# Variants of a nanobody against a bacterial methyltransferase-domain protein

The surface this binder covers mixes helix faces with loops. It offers a small nonpolar patch, stretches of exposed loop backbone, and a charged edge where an arginine and a glutamate lie near each other. It belongs to a bacterial methylated-DNA-[protein]-cysteine S-methyltransferase DNA binding domain-containing protein, and the binder is a nanobody, which grips mainly through three loops called CDR1, CDR2 and CDR3. Structures and outcomes alike are computed: each swap is judged by how a structure prediction model rates the interface, not by experiment.

Target sequence: MKHVKDKYRGKTVYFHVLAELVRAAQYRGSTTYQDIAMIIGLPASGSHMGRETGQILGEISEDEVAADRPMLSSVAVGINGKPGSGFFSLARDLGLLQAGEDEVGFWQRQREGAYQAWKRPLPTTTKTAELIDKE
Starting binder sequence: EVQLVESGGGTVQPGGSLRLSCEVSGTISYNSIMGWDRQAPGKQRELVATITGDGYIKYADSVKGRFAISRDKDKNTVYLEMNNLKPEDTAVYYCDVSRISGRDFERKTSWGQGTQVTVSS

The predicted pose of the binder on its target:
């Protein structure tokens, strides 16, 4: 099985990007490769930016899949509002995207899964909490 | 580990229907692929149908249009509805679950003990 190189794992920038992806997932939204580039200290465009954002997103998504969660890079998109080809390449390498499966459908299901995995829990009310509040 | 218990097998006439169930113990995850394989006497085990954790379904060509796989997330149960059964469908049907294990991304599969389906006149 193919592995994403270890470039950003264990470094604080990894967690800064992770936090941005989680934020986007929690609000059922998206972030952009441009925003991620700025987090890692790169210009918002260019081939170097594209390679490095792809690298860190790949590392994060590989780790999420190993932890039995969807690819969190599903919430990161380019200018056209879609993930880049690297998202689908990694999904195939990890055995998630099946032969013959529609890529857009796959992406949308991964993104919905990420939204569910990272949604904030709603506050719950217990009988003890209710009694305290009414006093 | 994951334990799987198949049920719903039996003997039917050609053209009949059966519904197989597979109860899965343990944690079923988002990255799990669940499915059904079958093995007829003297033949190799073959894939029948799969369903991914996010709901993507795939069928063997020989059963398309006749079989339907589904799952009930609340009950950790996978179903195979088999319609218009033919003598060629006679086999032991095995439920399976595969999931990614560890950071080497090795996919590991667990199988049940199987349930017999016999289609005979």
């Amino acid at each position: 099985m193919k592995h994403v190189k270890d470039k950003y794992r264990g470094k604080t920038v990894y967690f800064h990007v992770l936090a941005e992806l989680v934020r986007a997932a929690q609000y059922r939204g998206s972030t952009t490769y441009q925003d991620i580039a700025m987090i890692i200290g790169l210009p918002a465009s260019g081939s170097h930016m594209g390679r490095e954002t792809g690298q860190i997103l790949g590392e994060i998504s590989e780790d999420e899949v190993a932890a039995d969660r969807p690819m969190l890079s599903s919430v990161a998109v380019g200018i056209n509002g879609k993930p880049g080809s690297g998202f689908f390449s990694l999904a195939r390498d990890l055995g998630l995207l099946q032969a013959g499966e529609d890529e857009v459908g796959f992406w949308q299901r991964q993104r919905e899964g990420a939204y569910q995995a990272w949604k904030r829990p709603l506050p719950t009310t217990t009988k003890t909490a209710e009694l305290i509040d009414k006093e | 580990e994951v334990q799987l218990v198949e049920s719903g097998g039996g003997t039917v006439q050609p053209g009949g229907s059966l519904r197989l169930s597979c109860e899965v113990s343990g944690t079923i995850s988002y990255n799990s692929i669940m499915g059904w394989d079958r093995q007829a006497p003297g033949k190799q085990r073959e894939l029948v149908a799969t369903i991914t954790g996010d709901g993507y379904i795939k069928y063997a060509d020989s059963v398309k249009g006749r079989f339907a796989i589904s799952r009930d997330k609340d009950k950790n149960t996978v179903y195979l509805e088999m319609n218009n059964l033919k003598p060629e469908d006679t086999a032991v049907y095995y439920c399976d679950v595969s999931r990614i294990s560890g950071r080497d991304f090795e996919r590991k599969t667990s199988w049940g003990q199987g349930t017999q389906v016999t289609v005979s006149s």

Numbering is sequential along each chain. In the starting model, the binder's Phe105 (CDR3) covers the nonpolar patch around the target's Val65, Ala66 and Leu94. Asn31 (CDR1) hydrogen-bonds to the backbone of the target's Val65 and Arg69. At the charged edge, the binder's Asp54 (CDR2) forms a salt bridge with the target's Arg109, close to Glu101, and Tyr56 packs on Gln98 and Glu101.

1. The first variant pairs lysine 58 to leucine with phenylalanine 105 to leucine. Lys58, in CDR2, only grazes the target's Ala99, while Phe105 packs on Met1, Glu62, Val65, Ala66 and Leu94. Predicted binding is far weaker, so the start remains the best design so far. The model no longer settles on a placement for the binder, which leaves no new contacts to read and no way to say which swap matters.

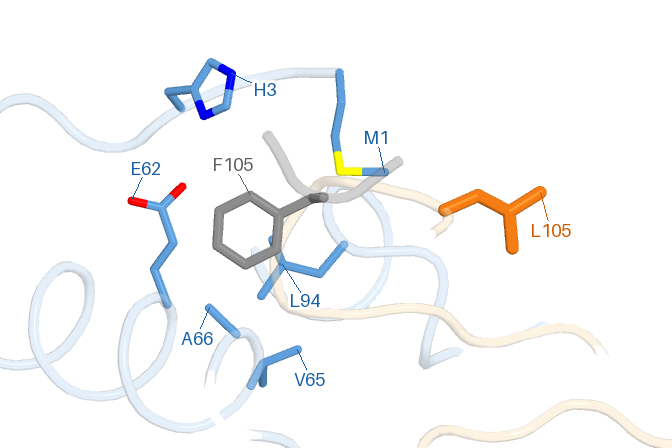
Phenylalanine 105 to leucine, with the variant laid onto the earlier pose: old side chain gray, new one orange, and target residues Met1, His3, Glu62, Val65, Ala66 and Leu94 blue. Here and below, any dashes link polar atoms that lie close in one sampled model; the text counts only contacts that most of the models share.

2. Next come tyrosine 56 to phenylalanine and aspartate 104 to asparagine. Tyr56 packs on the target's Gln98 and Glu101; Asp104, in CDR3, sits at the fringe near Met1. The variant is expected to bind about as well as before, and the best design so far stays in place. Phe56 keeps both contacts and adds Arg109, while Asn104 stays near Met1. The ring probably matters more here than the hydroxyl.

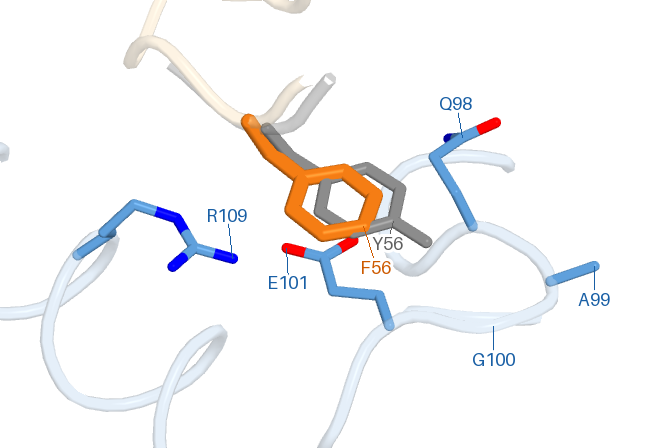
Tyrosine 56 to phenylalanine, beside target residues Gln98, Ala99, Gly100, Glu101 and Arg109.

3. This variant changes isoleucine 33 to valine and aspartate 54 to tyrosine. Ile33, in CDR1, lies at the edge of the target's Gly95 and Gln98. Asp54 packs on Arg109 and forms a salt bridge with it, despite the like charge of nearby Glu101. The pair is expected to hurt, and it is not kept. Again no settled placement emerges. Tyrosine has no negative charge to offer Arg109, a likely part of the loss, though the valine swap came with it.

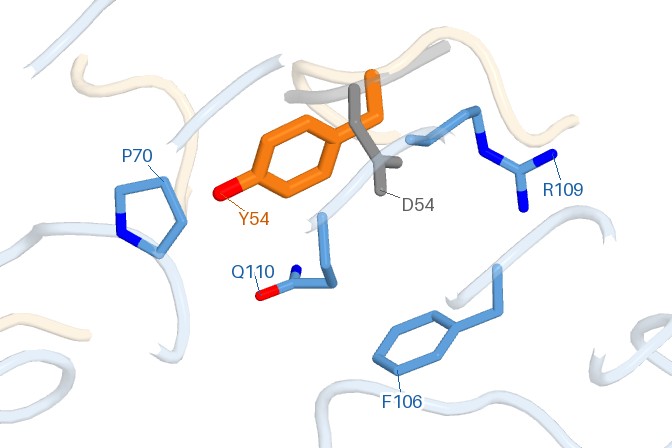
Aspartate 54 to tyrosine, with the variant laid onto the earlier pose, near target residues Pro70, Phe106, Arg109 and Gln110.

4. Here asparagine 31 becomes histidine and aspartate 104 becomes threonine. Asn31 hydrogen-bonds to the backbone of the target's Val65 and Arg69 and packs on Leu96; Asp104 is still marginal, near Met1. The result is a predicted gain, and both swaps are carried forward. His31 packs on Val65, Asp68, Arg69 and Leu96 and keeps the hydrogen bond to the backbone of Arg69. Thr104 reaches only the fringe of Met1 and His3. Histidine's larger, aromatic side chain may explain the broader contact.

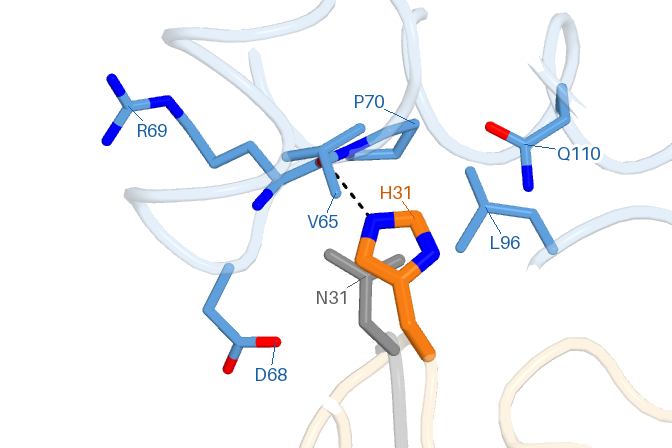
Asparagine 31 to histidine, among target residues Val65, Asp68, Arg69, Pro70, Leu96 and Gln110.

5. The swaps are tyrosine 30 to phenylalanine and arginine 103 to serine. Tyr30, in CDR1, packs on the target's Pro70 and Gly113, its side chain hydrogen-bonds to the backbone of Arg109, and its own backbone bonds to Asp68. Arg103, in CDR3, forms a salt bridge with Asp63 and packs on Ala66. This variant ranks lower in predicted binding and is set aside. The binder shifts: Phe30 comes only near Phe15, and Ser103 has no steady contact. Serine cannot replace arginine's charge beside Asp63, but the shift hides each swap's share.

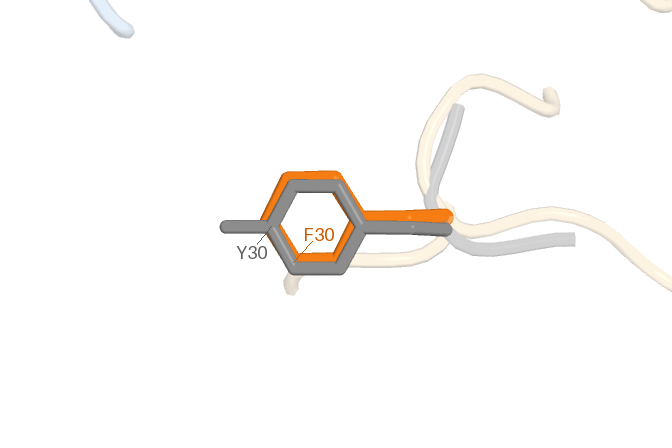
Tyrosine 30 to phenylalanine, with the old binder laid onto the new pose; no target residue is close enough to be drawn.

6. Threonine 27 to serine, in CDR1, joins threonine 52 to arginine, in CDR2. Neither threonine has a steady contact with the target. The variant is expected to enhance affinity, and both swaps enter the best design so far. Arg52 forms a salt bridge with the target's Glu101 and hydrogen-bonds to the backbone of Leu96, even with the like-charged Arg109 nearby. Ser27 still touches nothing. The new pairing of opposite charges is the likeliest source of the gain.

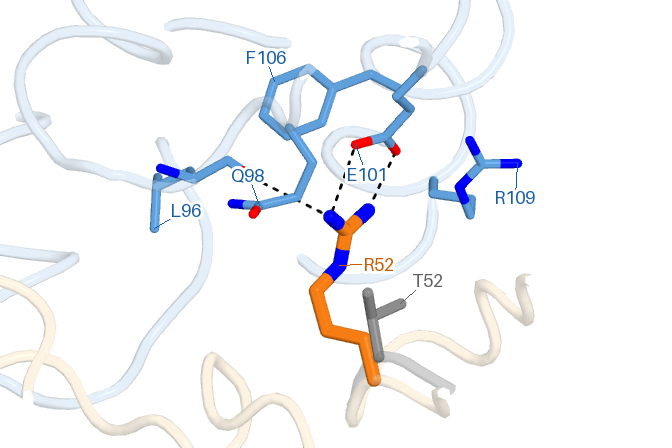
Threonine 52 to arginine, with target residues Leu96, Gln98, Glu101, Phe106 and Arg109.

7. Serine 29 to histidine, in CDR1, is tried with arginine 107 to tyrosine, in CDR3. Ser29 packs on the target's Asp68, and Arg107 hydrogen-bonds to the backbone of Gly95. A large predicted loss follows, so neither swap is kept. His29 packs on Asp68 and gains a hydrogen bond to it, whereas Tyr107 merely skims Gly95 and Leu96. Phe105 also loses its contact with His3. These contact changes do not explain so steep a drop.

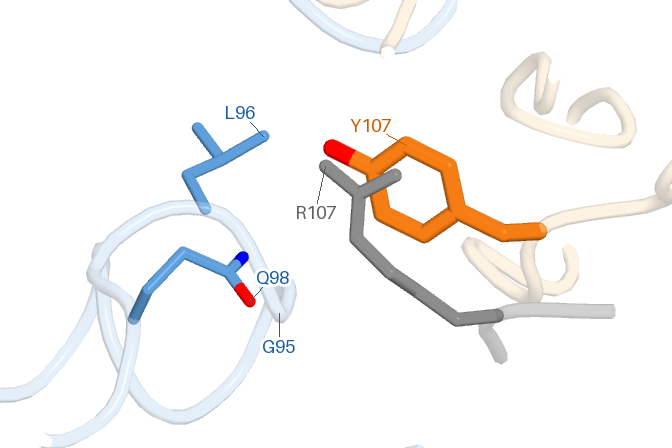
Arginine 107 to tyrosine, near target residues Gly95, Leu96 and Gln98.

8. Tyrosine 30 to phenylalanine returns, now with phenylalanine 105 to leucine. Tyr30 packs on the target's Pro70 and its backbone bonds to Asp68; Phe105 packs on His3, Glu62, Val65, Ala66 and Leu94. Predicted binding is stronger, and both swaps are carried forward. Phe30 now packs on Pro70, Gln110 and Gly113. Leu105 keeps every contact but Leu94, while Arg103 loses its salt bridge with Asp63. Both new side chains are nonpolar, which plausibly suits Pro70 and the Val65–Ala66 patch. Each swap sat in a weaker variant earlier, so partners and background evidently matter.

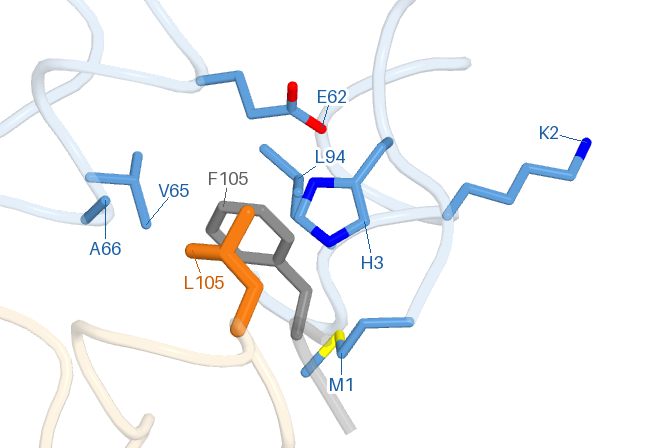
Phenylalanine 105 to leucine, over target residues Met1, Lys2, His3, Glu62, Val65, Ala66 and Leu94.

9. This variant takes arginine 52 to threonine and leucine 105 back to phenylalanine. Arg52 holds the target's Glu101 and the backbone of Leu96; Leu105 packs on His3, Glu62, Val65 and Ala66. It ranks far lower in predicted binding, and the best design so far is unchanged. Phe105 regains Met1 and Leu94, and Arg103 recovers its salt bridge with Asp63, but Thr52 touches nothing steadily. Since contacts grow around position 105, the missing charge at 52 is the likelier cause.

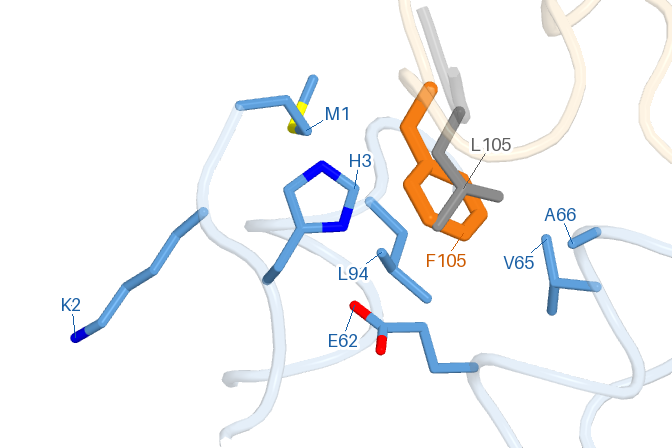
Leucine 105 to phenylalanine, with target residues Met1, Lys2, His3, Glu62, Val65, Ala66 and Leu94.

10. Serine 29 to glycine is combined with arginine 107 to aspartate. Ser29 hydrogen-bonds to the target's Asp68, and Arg107 to the backbone of Gly95. Predicted affinity is essentially unchanged, and the swaps are not adopted. Gly29 only nears Asp68, Asp107 has no steady contact, and Leu105 loses Glu62, Val65 and Ala66. In return, the backbones of Phe30 and His31 bond to Asp68, and Ile100 packs on Ala66. These gains may offset the losses.

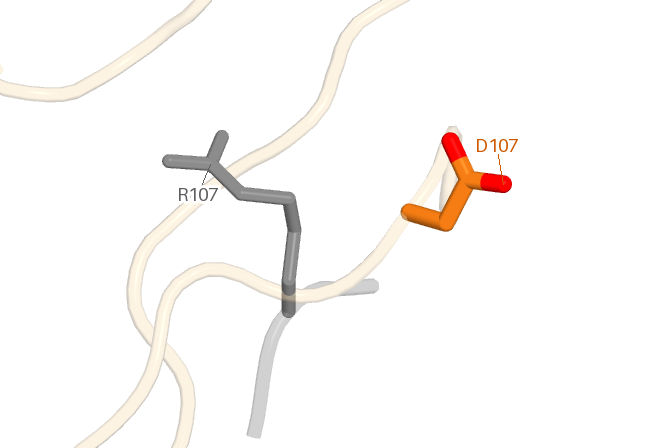
Arginine 107 to aspartate, with the old binder laid onto the new pose; no target residue is close enough to be drawn.

11. Histidine 31 to tyrosine accompanies arginine 52 to leucine. His31 packs on the target's Val65, Arg69 and Leu96 and hydrogen-bonds to the backbone of Arg69; Arg52 pairs with Glu101. The variant is expected to reduce affinity greatly and is dropped. The binder lands elsewhere, with Tyr31 making no steady contact and Leu52 packing on Ala19 and Glu20. Leucine cannot form a salt bridge with Glu101, a probable contributor, but the two swaps cannot be separated.

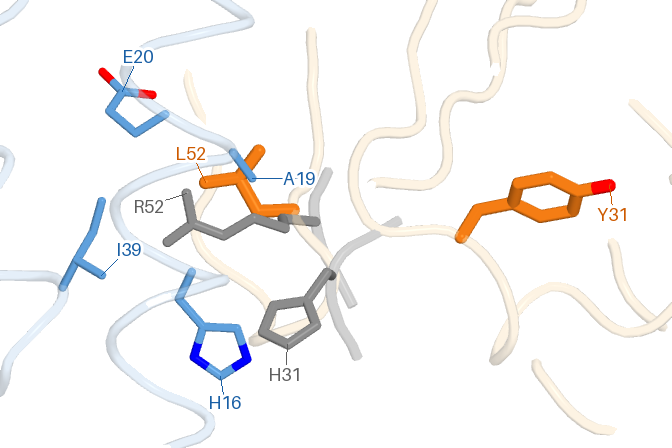
Histidine 31 to tyrosine and arginine 52 to leucine, with the old binder laid onto the new pose, near target residues His16, Ala19, Glu20 and Ile39.

12. Tyrosine 56 to proline is paired with glycine 102 to alanine. Tyr56 packs on the target's Gln98, Glu101 and Arg109, while Gly102, in CDR3, just reaches Ala66. Predicted binding is much weaker, and the best design so far stands. Pro56 packs on Arg109 alone; Ala102 remains at the edge of Ala66. Proline has no aromatic ring to cover the other two residues, which probably counts against it.

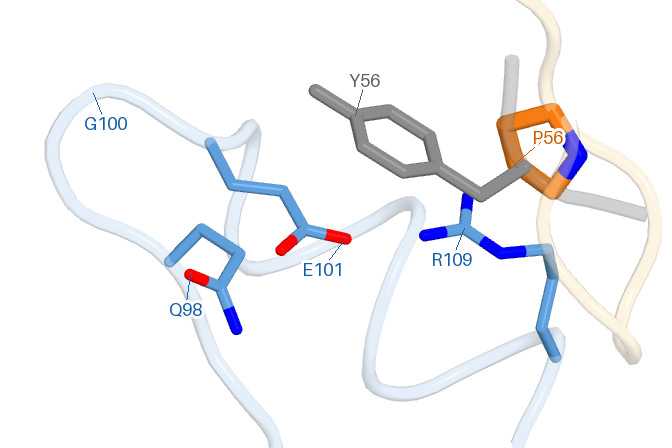
Tyrosine 56 to proline, near target residues Gln98, Gly100, Glu101 and Arg109.

13. Arginine 52 to threonine reappears, this time with isoleucine 100 to leucine, in CDR3. Arg52 makes its salt bridge with the target's Glu101 and its hydrogen bond to the backbone of Leu96, on which Ile100 also packs. Again there is a large predicted loss, and nothing is carried forward. Thr52 has no steady contact, and Leu100 only brushes Val65 and Leu96. Losing the charge opposite Glu101 is a likely reason, though Leu100 may add to it.

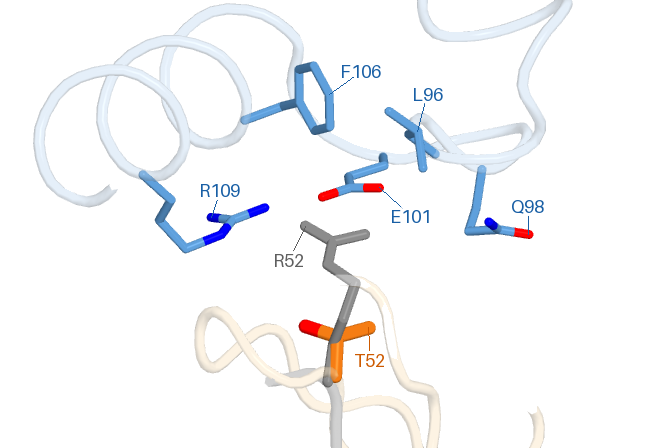
Arginine 52 to threonine, beside target residues Leu96, Gln98, Glu101, Phe106 and Arg109.

14. Aspartate 54 to glutamate is joined by tyrosine 56 to phenylalanine. Asp54 forms its salt bridge with the target's Arg109, and Tyr56 packs on Gln98, Glu101 and Arg109. The variant ranks far lower in predicted binding and is rejected. Yet Glu54 still packs on Arg109 and forms the salt bridge, and Phe56 loses only Gln98. The contacts do not explain the result.

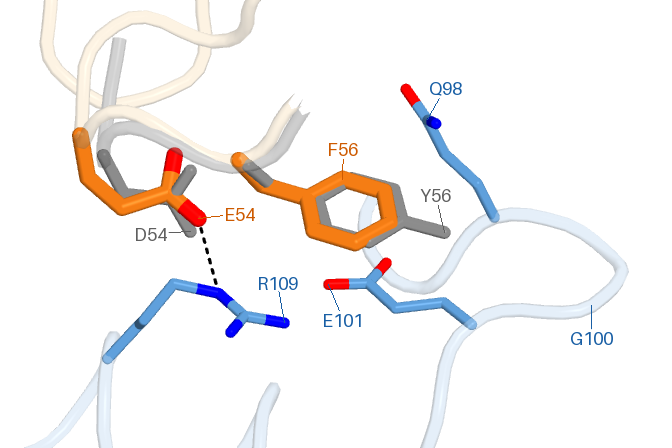
Aspartate 54 to glutamate and tyrosine 56 to phenylalanine, with target residues Gln98, Gly100, Glu101 and Arg109.

15. Histidine 31 to methionine comes with leucine 105 to tryptophan. His31 packs on the target's Val65, Arg69 and Leu96 and bonds to the backbone of Arg69; Leu105 packs on His3, Glu62, Val65 and Ala66. The pair is expected to hurt, and the best design so far holds. Met31 keeps only Leu96. Trp105 gains Met1 and Leu94 but gives up His3 and Glu62. Methionine's nonpolar side chain is a poor substitute for histidine's hydrogen bond, which may be part of the loss.

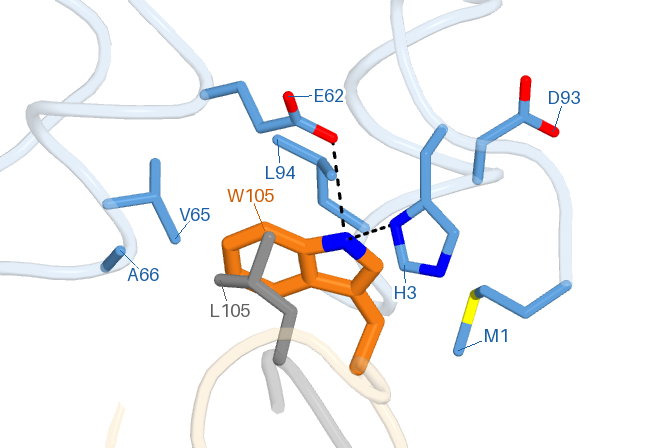
Leucine 105 to tryptophan, over target residues Met1, His3, Glu62, Val65, Ala66, Asp93 and Leu94.

16. Tyrosine 56 to phenylalanine is tested once more, with glycine 102 to lysine. Tyr56 packs on the target's Gln98, Glu101 and Arg109; Gly102 lies at the margin of Ala66. Predicted binding barely moves, and neither swap is adopted. Phe56 keeps Glu101 and Arg109, Lys102 stays marginal, and Leu105 loses Val65. An aromatic ring at 56 again seems sufficient, which casts more suspicion on glutamate 54 in variant 14.

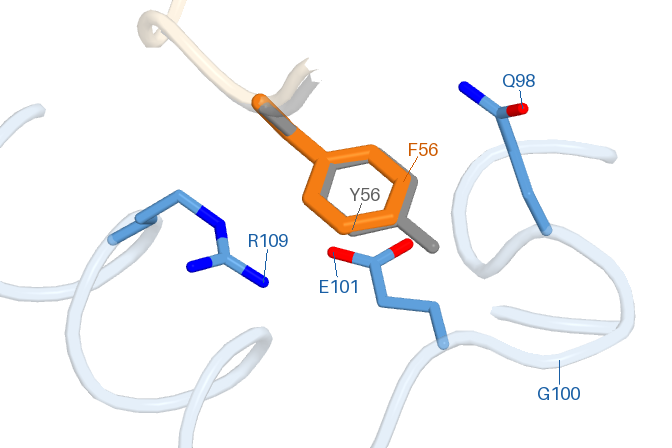
Tyrosine 56 to phenylalanine, near target residues Gln98, Gly100, Glu101 and Arg109.

17. Two lysines go in: tyrosine 56 to lysine and leucine 105 to lysine. Tyr56 packs on the target's Gln98, Glu101 and Arg109, and Leu105 on His3, Glu62, Val65 and Ala66. A large predicted loss results, and both swaps are discarded. Lys56 packs only on Arg109, whose charge it shares, while Lys105 turns to Asp93 and Leu94. Repulsion at Arg109 and the loss of a nonpolar side chain over Val65 and Ala66 are both plausible causes.

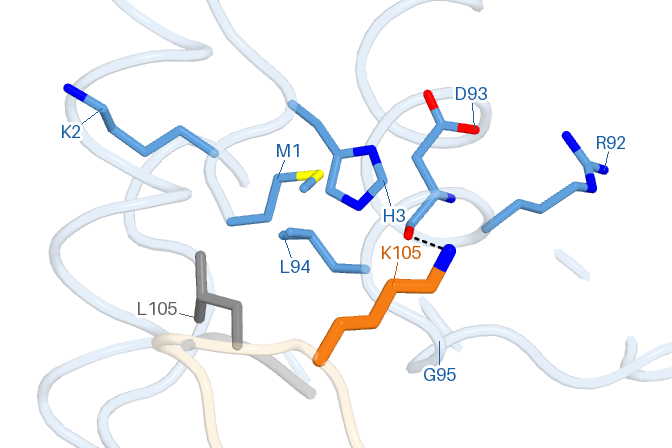
Leucine 105 to lysine, with target residues Met1, Lys2, His3, Arg92, Asp93, Leu94 and Gly95.

18. Serine 29 to threonine is paired with arginine 107 to tyrosine. Ser29 hydrogen-bonds to the target's Asp68, and Arg107 to the backbone of Gly95. Predicted affinity falls sharply, so the best design so far is retained. Thr29 keeps its hydrogen bond and also packs on Asp68; Tyr107 packs on Gly95 and Leu96 without arginine's hydrogen bond. The contacts again fall short of explaining the size of the drop.

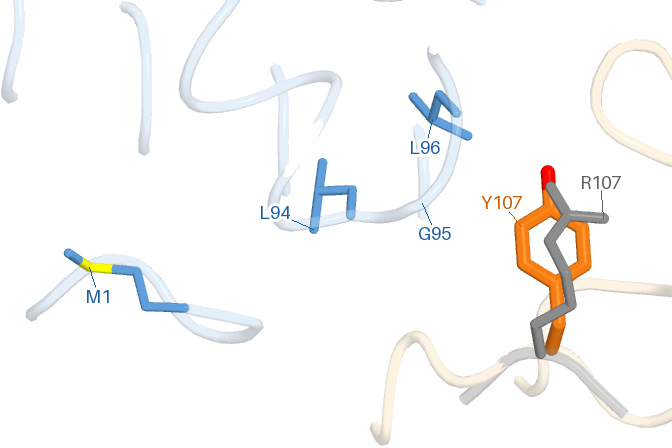
Arginine 107 to tyrosine, near target residues Met1, Leu94, Gly95 and Leu96.

The best design overall is therefore variant 8, predicted to bind far more strongly than the start. It carries Ser27, Phe30, His31, Arg52, Thr104 and Leu105.

Final binder sequence: EVQLVESGGGTVQPGGSLRLSCEVSGSISFHSIMGWDRQAPGKQRELVATIRGDGYIKYADSVKGRFAISRDKDKNTVYLEMNNLKPEDTAVYYCDVSRISGRTLERKTSWGQGTQVTVSS

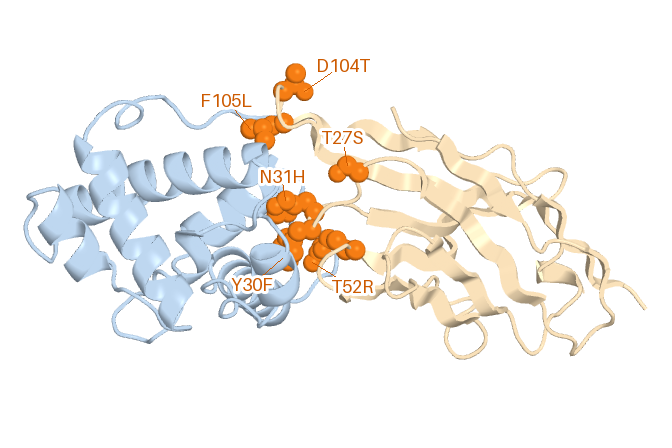
The whole final complex, with the target pale blue, the binder pale orange, and side chains that differ from the start shown as orange spheres.

What does this target want from a binder? The predictions favor matching charges at the edge formed by the target's Glu101 and Arg109. Position 52 wants a positive side chain: arginine arrives with a gain, and every variant that removes it falls far behind, though always alongside another swap. Position 54 wants aspartate for Arg109; tyrosine and even glutamate appear in weaker variants. Between them, position 56 wants an aromatic ring, with phenylalanine about as good as tyrosine, while proline and lysine are best avoided.

In CDR1, histidine 31 is favored over the tyrosine and methionine tried later, probably for its mix of packing and hydrogen bonding around Val65, Arg69 and Leu96. Phenylalanine 30 suits Pro70 in the final design, although it also appeared in a weaker variant. Position 105 wants a nonpolar side chain over Val65 and Ala66. Leucine serves in the final design, but its ranking against phenylalanine is never isolated, and lysine looks like a poor choice.

Some contacts seem expendable. Arg107's hydrogen bond can go when aspartate replaces it alongside glycine 29, yet both variants with tyrosine 107 do badly, so tyrosine is best avoided there. Arg103's salt bridge with Asp63 is absent from the final design. Because swaps came in pairs, these lessons are leads to test one at a time, and whether any of these designs truly binds remains unknown.